The target is a putative acetyltransferase from Corynebacterium.

Target sequence: MPDSPDLNDPFSPTTARDGSLITFRRPTETDRPFIEQMFREAETFGDADRELPEGFEDDNHRYVGLWTEDQGGIVIQKDGMDIGAAWFRIGTEDEHCSGFISEDVPEVALALAPGHPGAGLGSLLMERAMVLAKTSGAPGISLAVDFGNDRAEHVYERIGYQHRGLAESGDCKVMYYEFDRE

Starting minibinder sequence: MLTPEEKVIVVAKKYAPRARNMSTAALIRFARSIVEDILADAGEDDPEEEDELFDAFIEYLRERGIIDEQ

Computed backbone of the complex, before any changes:
Amino acid sequence: MPDSPDLNDPFSPTTARDGSLITFRRPTETDRPFIEQMFREAETFGDADRELPEGFEDDNHRYVGLWTEDQGGIVIQKDGMDIGAAWFRIGTEDEHCSGFISEDVPEVALALAPGHPGAGLGSLLMERAMVLAKTSGAPGISLAVDFGNDRAEHVYERIGYQHRGLAESGDCKVMYYEFDRE
Amino acid sequence: MLTPEEKVIVVAKKYAPRARNMSTAALIRFARSIVEDILADAGEDDPEEEDELFDAFIEYLRERGIIDEQ
Repeated sequence: MPDSPDLNDPFSPTTARDGSLITFRRPTETDRPFIEQMFREAETFGDADRELPEGFEDDNHRYVGLWTEDQGGIVIQKDGMDIGAAWFRIGTEDEHCSGFISEDVPEVALALAPGHPGAGLGSLLMERAMVLAKTSGAPGISLAVDFGNDRAEHVYERIGYQHRGLAESGDCKVMYYEFDRE
Repeated sequence: MLTPEEKVIVVAKKYAPRARNMSTAALIRFARSIVEDILADAGEDDPEEEDELFDAFIEYLRERGIIDEQ
């Protein structure tokens, strides 16, 4: 007799509220252009007319350029179409992104393509990224949220992330979720 | 370690391109929110310092031609 799906598998499929099939896959190096597009759209809050922040190229290098598939991530798909990603940066004291806490805590960046915000898919993707980080042995997971991105900040607060003040640079907020230990 | 004044300038520099396209009301709300967060991070709650940092934020943008005078 078949077993139930593994509820601790970050890649297990599910069904969205609207009936769409939601699937998940690991990103590879060939996904870097997609991840860069997702990062760019997150920095403009999905508004093509909005100017990129000063320093965007440096942030793009840190979040996307230095990302590797062995640092991990998840691509979320709706009915077989890639619609977003969460990806990890494993930093060091000398090289890290804005949401850095410590070398043993992965920092996650997350974005969805436009047109999918009302279905809870951002929270789902974040929850799956949290499962992936936890099952990989991390003690917690961190992120940076830009000033003015109140919607994302509220979502993370609802999930249970705690504020950890501003980034060392002062240019964004840092949030952290500590995983339970067995 | 950056002071609140230095952090205000870092943030103003980061968002200068975006500020050029904001309405005055949106810019005021944005700048006030940022200054409040910077002061909270520093453990401070002084309205006079908040006004000083807000003025520094706006003056940085004005000096660079990002926004018009009055």

All structures and effects on binding described here are computed, from predicted complexes and an assessment of their interfaces, and none is measured.

The first mutant carries V11F, in helix 1 of the binder, where the valine rests against target F147. Introducing this substitution lowers the predicted affinity. The mutant cannot be placed reliably on the target, so its contacts are unknown, but a reasonable inference is that there is too little room here for an aromatic ring. The starting design remains the parent sequence, the one from which new mutants are made.

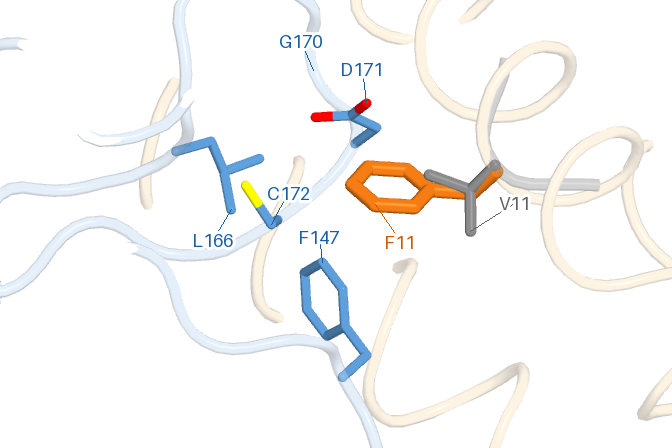
V11F is shown with target F147, L166, G170, D171 and C172, with the old side chain in gray, the new one in orange and target residues in blue. Only one of the repeated predictions is pictured each time, with dashes for its possible hydrogen bonds; the text goes by what most predictions agree on, which may be fewer bonds.

In binder helix 2, D41N replaces an aspartate that lies against target L166 and hydrogen-bonds to its backbone. The modelled interaction suffers, and the substitution is dropped. No dependable binding arrangement emerges. Asparagine is close to aspartate in size and can also form hydrogen bonds, so the contacts do not explain the loss.

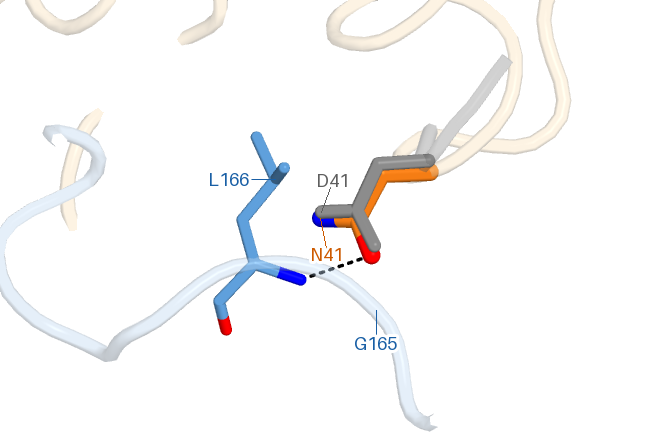
D41N is shown beside target G165 and L166.

I38L/D41Y/R64E alters binder I38 and D41, which both touch target L166, along with R64 in helix 3, which has no consistent partner. With these in place, the binder is expected to bind less well, and the parent sequence stands. The mutant's position on the target is uncertain. Reshaping the surface that meets target L166 may spoil the fit, though no single substitution can be blamed.

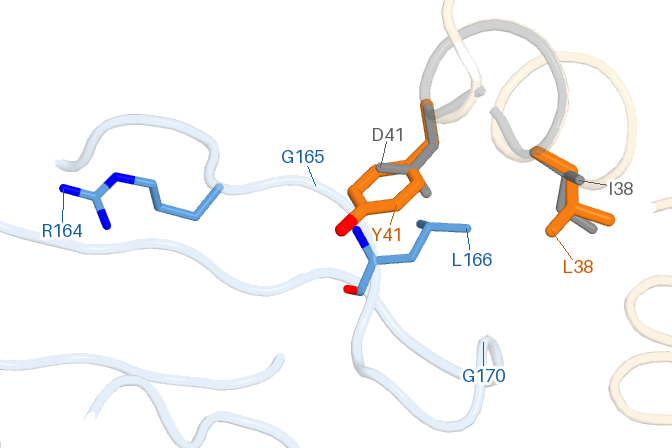
D41Y and I38L are overlaid on the parent's pose, with target R164, G165, L166 and G170.

The binder is next changed by V11L/K14N/R18A. Its V11 touches target F147, and its R18 touches target F45. Binder K14 forms salt bridges with target D146 and D171, lies against P53 and D171, and hydrogen-bonds to the target backbone at E54 and D171. What follows is a predicted impairment, and the set is discarded. No well-defined complex is obtained. Removing a positive charge from between acidic residues is a plausible cost, but it cannot be separated from the other changes.

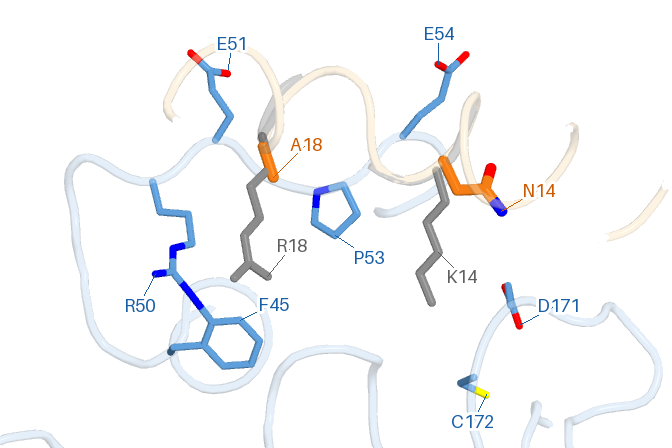
K14N and R18A are overlaid on the parent's pose, with target residues including F45, P53, E54 and D171.

D37A shortens a side chain in binder helix 2 that sits against target F147 and forms a salt bridge with target K173. Introducing it greatly raises the predicted affinity, and this mutant becomes the parent sequence. The alanine gives up the salt bridge, keeps the contact with target F147 and also meets target L166. In helix 1, binder Y15 gains a contact with target D146 and a hydrogen bond to the backbone of target D171, while binder R18 gains one to the backbone of target F147. A methyl group probably suits these nonpolar neighbours better than a carboxylate, which is costly to strip of water even when it has an ionic partner.

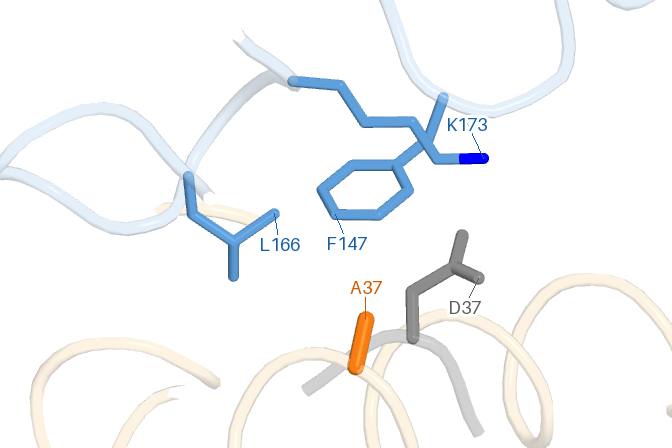
D37A is shown with target F147, L166 and K173.

P17K/R20Y/I34V replaces a binder proline that touches target E51, an arginine that forms a salt bridge with that glutamate, and an isoleucine that meets target F147. The computed interaction suffers, so the parent sequence is kept. Binder K17 and V34 retain the old partners, but Y20 has no lasting contact. Binder K14 gains a backbone hydrogen bond with target E54, whereas binder K13 loses its salt bridge there, and binder Y15 loses its contact with target D146 and its hydrogen bond to the target F147 backbone. Binder R18 also comes close to the like charge of target R50. A poorer match of charges may account for part of the decline.

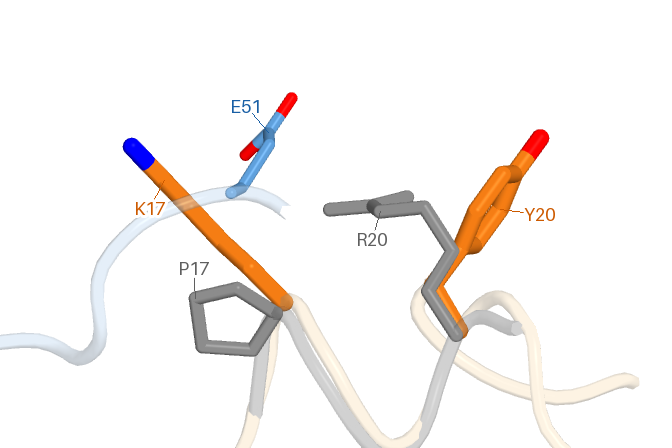
P17K and R20Y are shown near target E51, with the parent binder overlaid on the mutant's pose.

L2P falls in the binder's N-terminal loop, where the leucine leans on target S169. With proline in place, the binder is predicted to bind about as well as before, and the substitution is not adopted. The proline only grazes target E168, and binder K13 loses its salt bridge to target E54. Neither the leucine contact nor that ion pair appears essential.

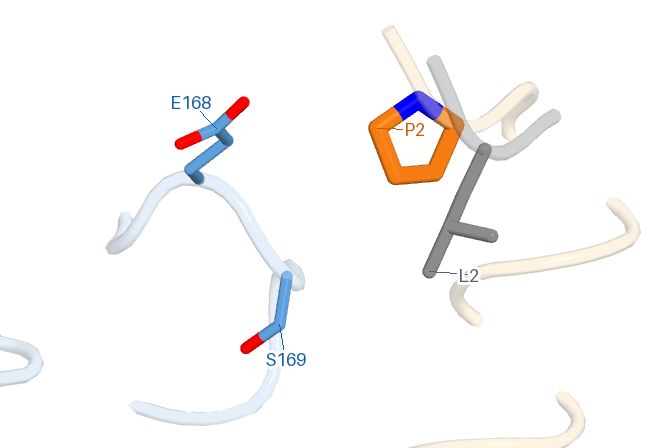
L2P is shown beside target E168 and S169.

R18I/F30N/A37V changes the binder around target F147. Binder R18 hydrogen-bonds to that residue's backbone, while binder F30 and A37 lie against it and also touch target G148 and L166, respectively. The predicted result is a severe impairment, and the parent sequence stays. The mutant finds no convincing placement. Losing a hydrogen-bond donor, exchanging an aromatic ring for an amide and enlarging the alanine could each disturb the seat for target F147.

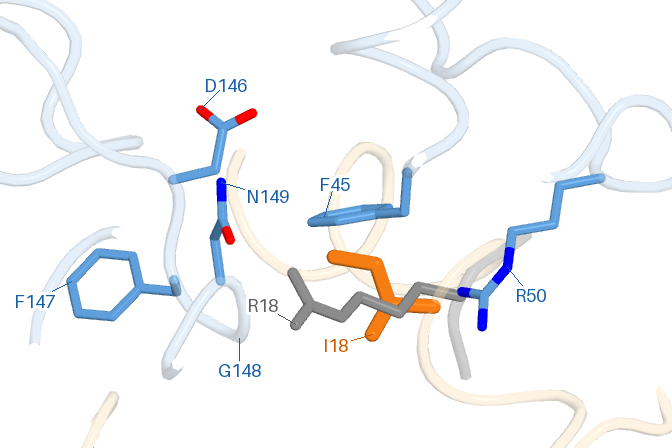
R18I is shown with target residues including F45, R50, D146 and F147.

K14M/I38V/Y60H removes the binder lysine that pairs with target D146 and D171. It also alters the light contacts of binder I38 with target L166 and G170, and of binder Y60 with target E54. Introducing the set sharply lowers the computed affinity, and it is rejected. The new contacts cannot be assigned. Methionine has much of lysine's length but no charge, so the missing salt bridges are a likely contributor, although their effect is not isolated.

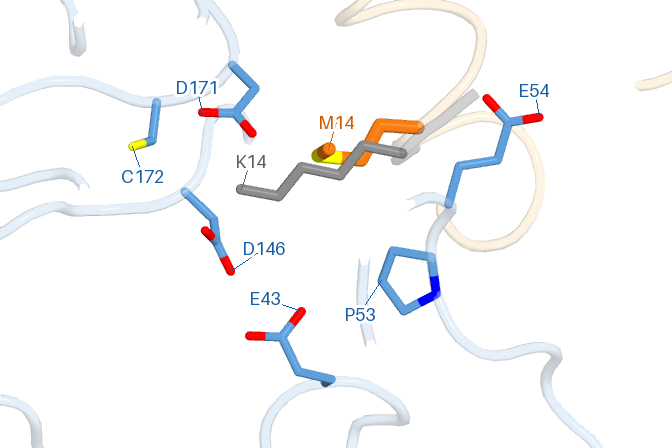
K14M is shown with target residues including E43, E54, D146 and D171.

In K13Y/R18A/I38V, the binder residues replaced are a lysine paired with target E54, an arginine bonded to the backbone of target F147, and the isoleucine that brushes target L166 and G170. The modelled interaction suffers badly, leaving the parent sequence unchanged. There is no trustworthy complex to inspect, but removing positive charges from helix 1 may weaken its attraction to an acidic stretch of the target.

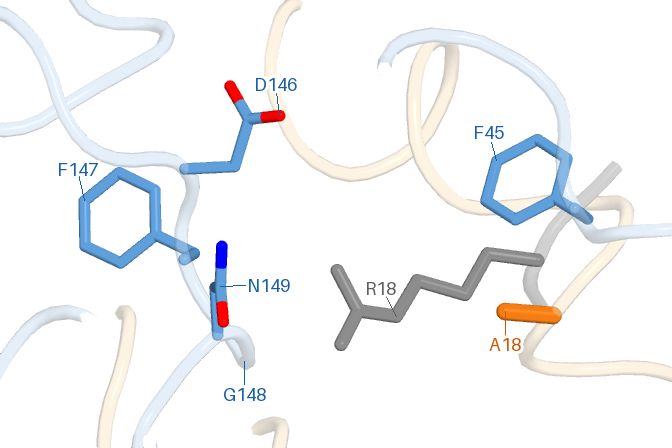
R18A is shown with target F45, D146, F147, G148 and N149.

V11A/D41N/I58L makes a change in each binder helix. In the parent sequence, V11 touches target F147 and D171, D41 touches target L166, and I58 has no regular contact with the target. With these substitutions, the binder is expected to bind far better, and all are carried into the new parent sequence. Binder A11 still meets target D171, N41 rests on target L166 and hydrogen-bonds to its backbone, and L58 remains without a partner. Binder V10 now reaches target D171. Binder R18 trades its backbone hydrogen bond for a salt bridge with target E43 and a contact with target D146, and binder K13 loses its salt bridge to target E54.

The smaller residue at position 11 may let helix 1 settle more comfortably, which would fit the poor predictions for mutants with phenylalanine or leucine there. Still, the credit belongs to the set. D41N alone is unfavorable in the starting design, so its effect either depends on its surroundings or is outweighed here.

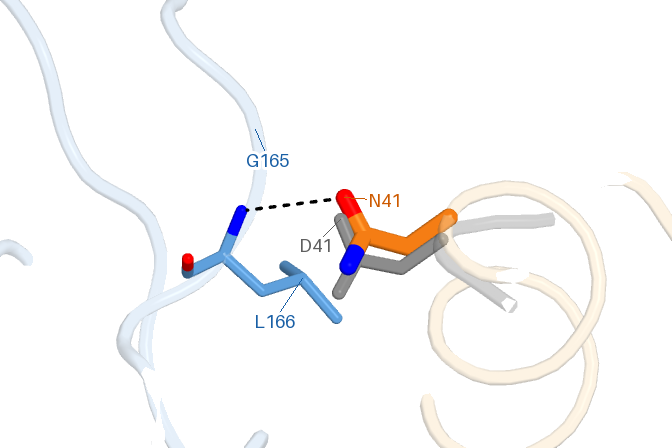
D41N is shown with target G165 and L166.

The binder is then changed by A11N/P17K/I38Y. Its alanine contacts target D171, its proline contacts target E51 and P53, and its isoleucine skims target L166 and G170. A large loss of predicted binding follows, and the mutant is set aside. Its binding geometry is unresolved. Every replacement is larger than the original, so crowding is a reasonable guess, and losing the proline may also alter the local backbone.

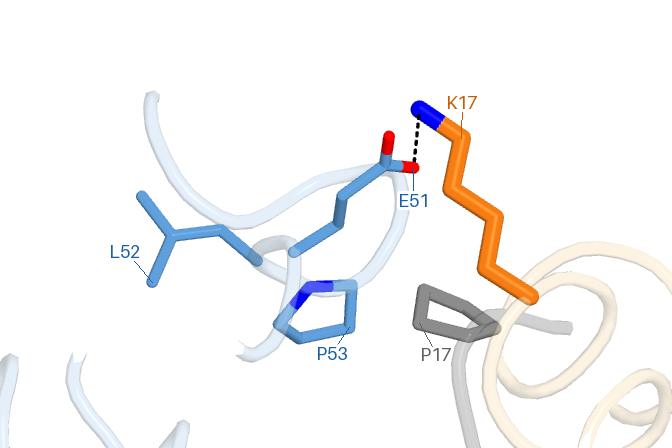
P17K is shown beside target E51, L52 and P53.

V10N/A25E/E36R replaces a binder valine lying against target D171, together with helix 2 residues that make no persistent contact with the target. Introducing it raises the predicted affinity, and the mutant becomes the parent sequence. Binder N10 hydrogen-bonds to the backbone of target S169, while E25 and R36 remain unengaged. Binder I38 settles against target L166 as binder A37 leaves it, and binder R18 is no longer closely packed with target D146. An amide plausibly suits this polar target loop better than valine does, though the charged substitutions could contribute indirectly.

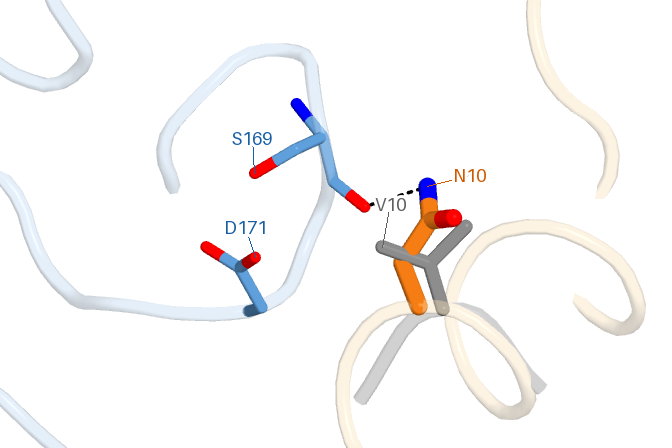
V10N is shown with target S169 and D171.

A11R/F30E/Y60R puts charges in place of the binder alanine next to target D171, the phenylalanine against target F147 and the tyrosine that now hydrogen-bonds to target E54. The computed interaction suffers greatly, and the parent sequence is retained. No clear docking arrangement is found. Arginine may be too large for position 11 despite the nearby acid, and glutamate is probably a poor partner for the target's aromatic ring.

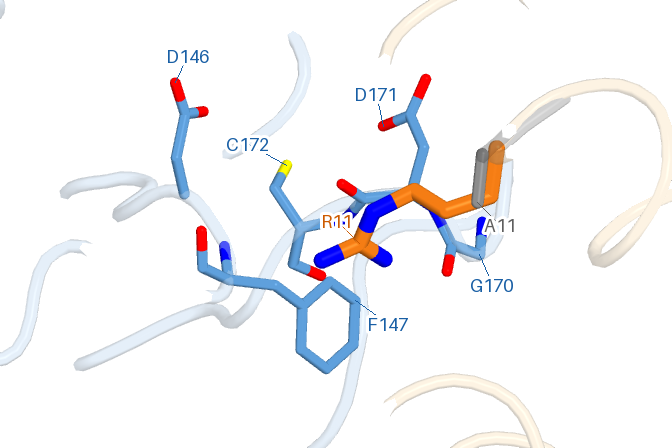
A11R is overlaid on the parent's pose, with target D146, F147, G170, D171 and C172.

M1S/K7M/N41D affects the binder's first residue, which has no stable contact, a lysine lying along target S169 and G170, and the asparagine bonded to the backbone of target L166. With these in place, the binder is expected to bind about equally well, and the parent sequence stays. Binder S1 remains free, M7 keeps the lysine's contacts, and D41 touches target L166 without the hydrogen bond. Binder F30 gains a contact with target G148. Position 7 seems to rely on its hydrocarbon chain more than its charge, unless opposing effects cancel.

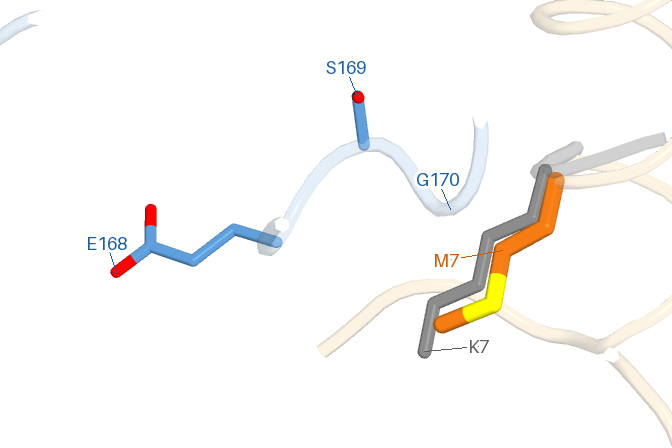
K7M is shown beside target E168, S169 and G170.

E6Q/A26E/R64E makes the binder more negative overall. Its E6 and A26 have no sustained contact with the target, and its R64 only brushes target E54. No net effect on binding is predicted, and the set is not kept. None of the new residues engages the target consistently, which suggests that charge matters little at these outlying positions.

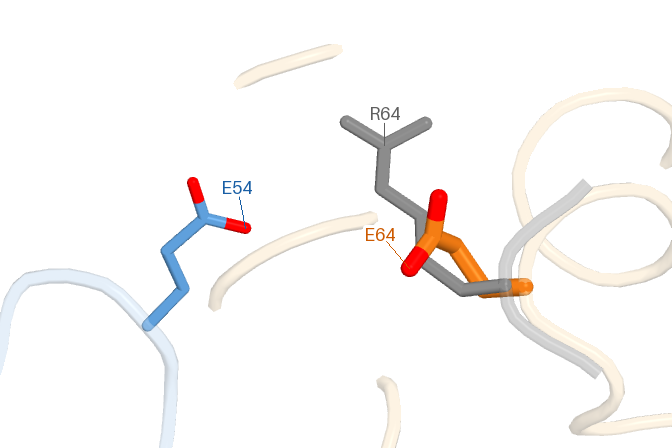
R64E is shown with target E54.

K7M/N41D/I66V again replaces the binder lysine beside target S169 and G170 and the asparagine bonded to target L166, now with a loop isoleucine that lacks a regular partner. Introducing it leaves the predicted affinity about the same, and the parent sequence is unchanged. Binder M7 preserves the old contacts, D41 keeps its contact but loses the hydrogen bond, and V66 stays unengaged. Binder F30 again reaches target G148. The repeated result suggests that the hydrogen bond at position 41 is dispensable in this setting.

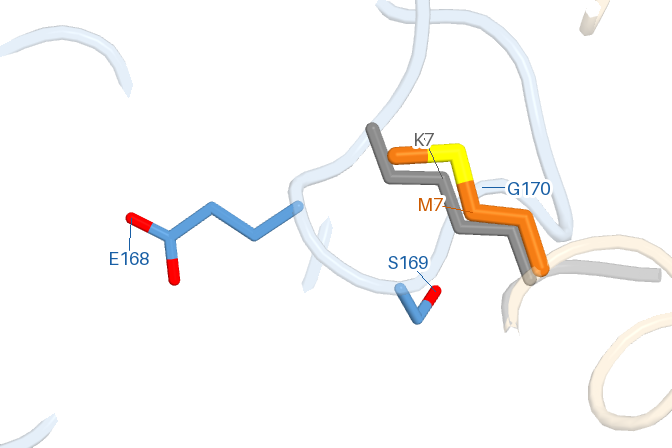
K7M is shown with target E168, S169 and G170.

The best design overall is the parent sequence established by V10N/A25E/E36R. It differs from the start by V10N/V11A/A25E/E36R/D37A/D41N/I58L and is predicted to bind far better, through a confidently modelled interface.

Final sequence: MLTPEEKVINAAKKYAPRARNMSTEALIRFARSIVRAILANAGEDDPEEEDELFDAFLEYLRERGIIDEQ

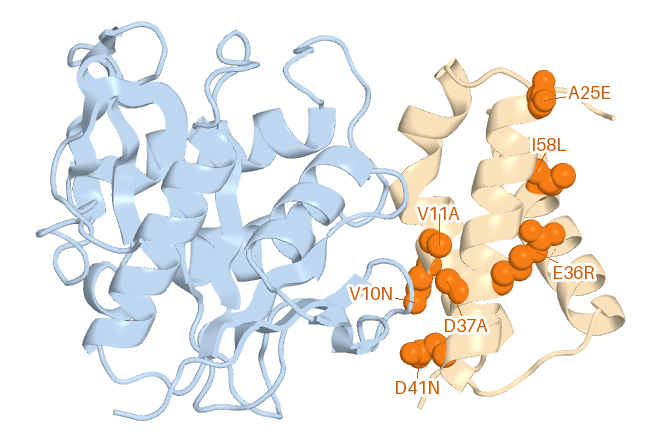
The whole final complex is shown with the target in pale blue, the binder in pale orange and the side chains that differ from the start as orange spheres.

For this target, the predictions favor a binder that sets a nonpolar patch beside a positively charged helix. Binder Y15, F30, I34 and A37 surround target F147, and binder I38 extends the patch to target L166. Aromatic residues suit positions 15 and 30, with the tyrosine also hydrogen-bonding to the target backbone at F147 and D171, and isoleucine suits positions 34 and 38. Alanine in place of aspartate at position 37 is the only predicted gain traced to a single substitution.

Along helix 1, the favored design uses long basic side chains: binder K14 pairs with target D146 and D171, R18 with target E43 and D146, and R20 with target E51. It keeps binder P17 against target E51 and P53, a very small residue at position 11, and an amide at position 10 for the backbone of target S169. These preferences are inferred largely from combined substitutions. In the final setting, binder position 7 appears to accept lysine or methionine, and position 41 asparagine or aspartate.

The predictions argue against bulk at binder position 11, against removing the positive charges at 14, 18 and 20, and against polar or acidic side chains at 30 and 37, where the binder meets target F147.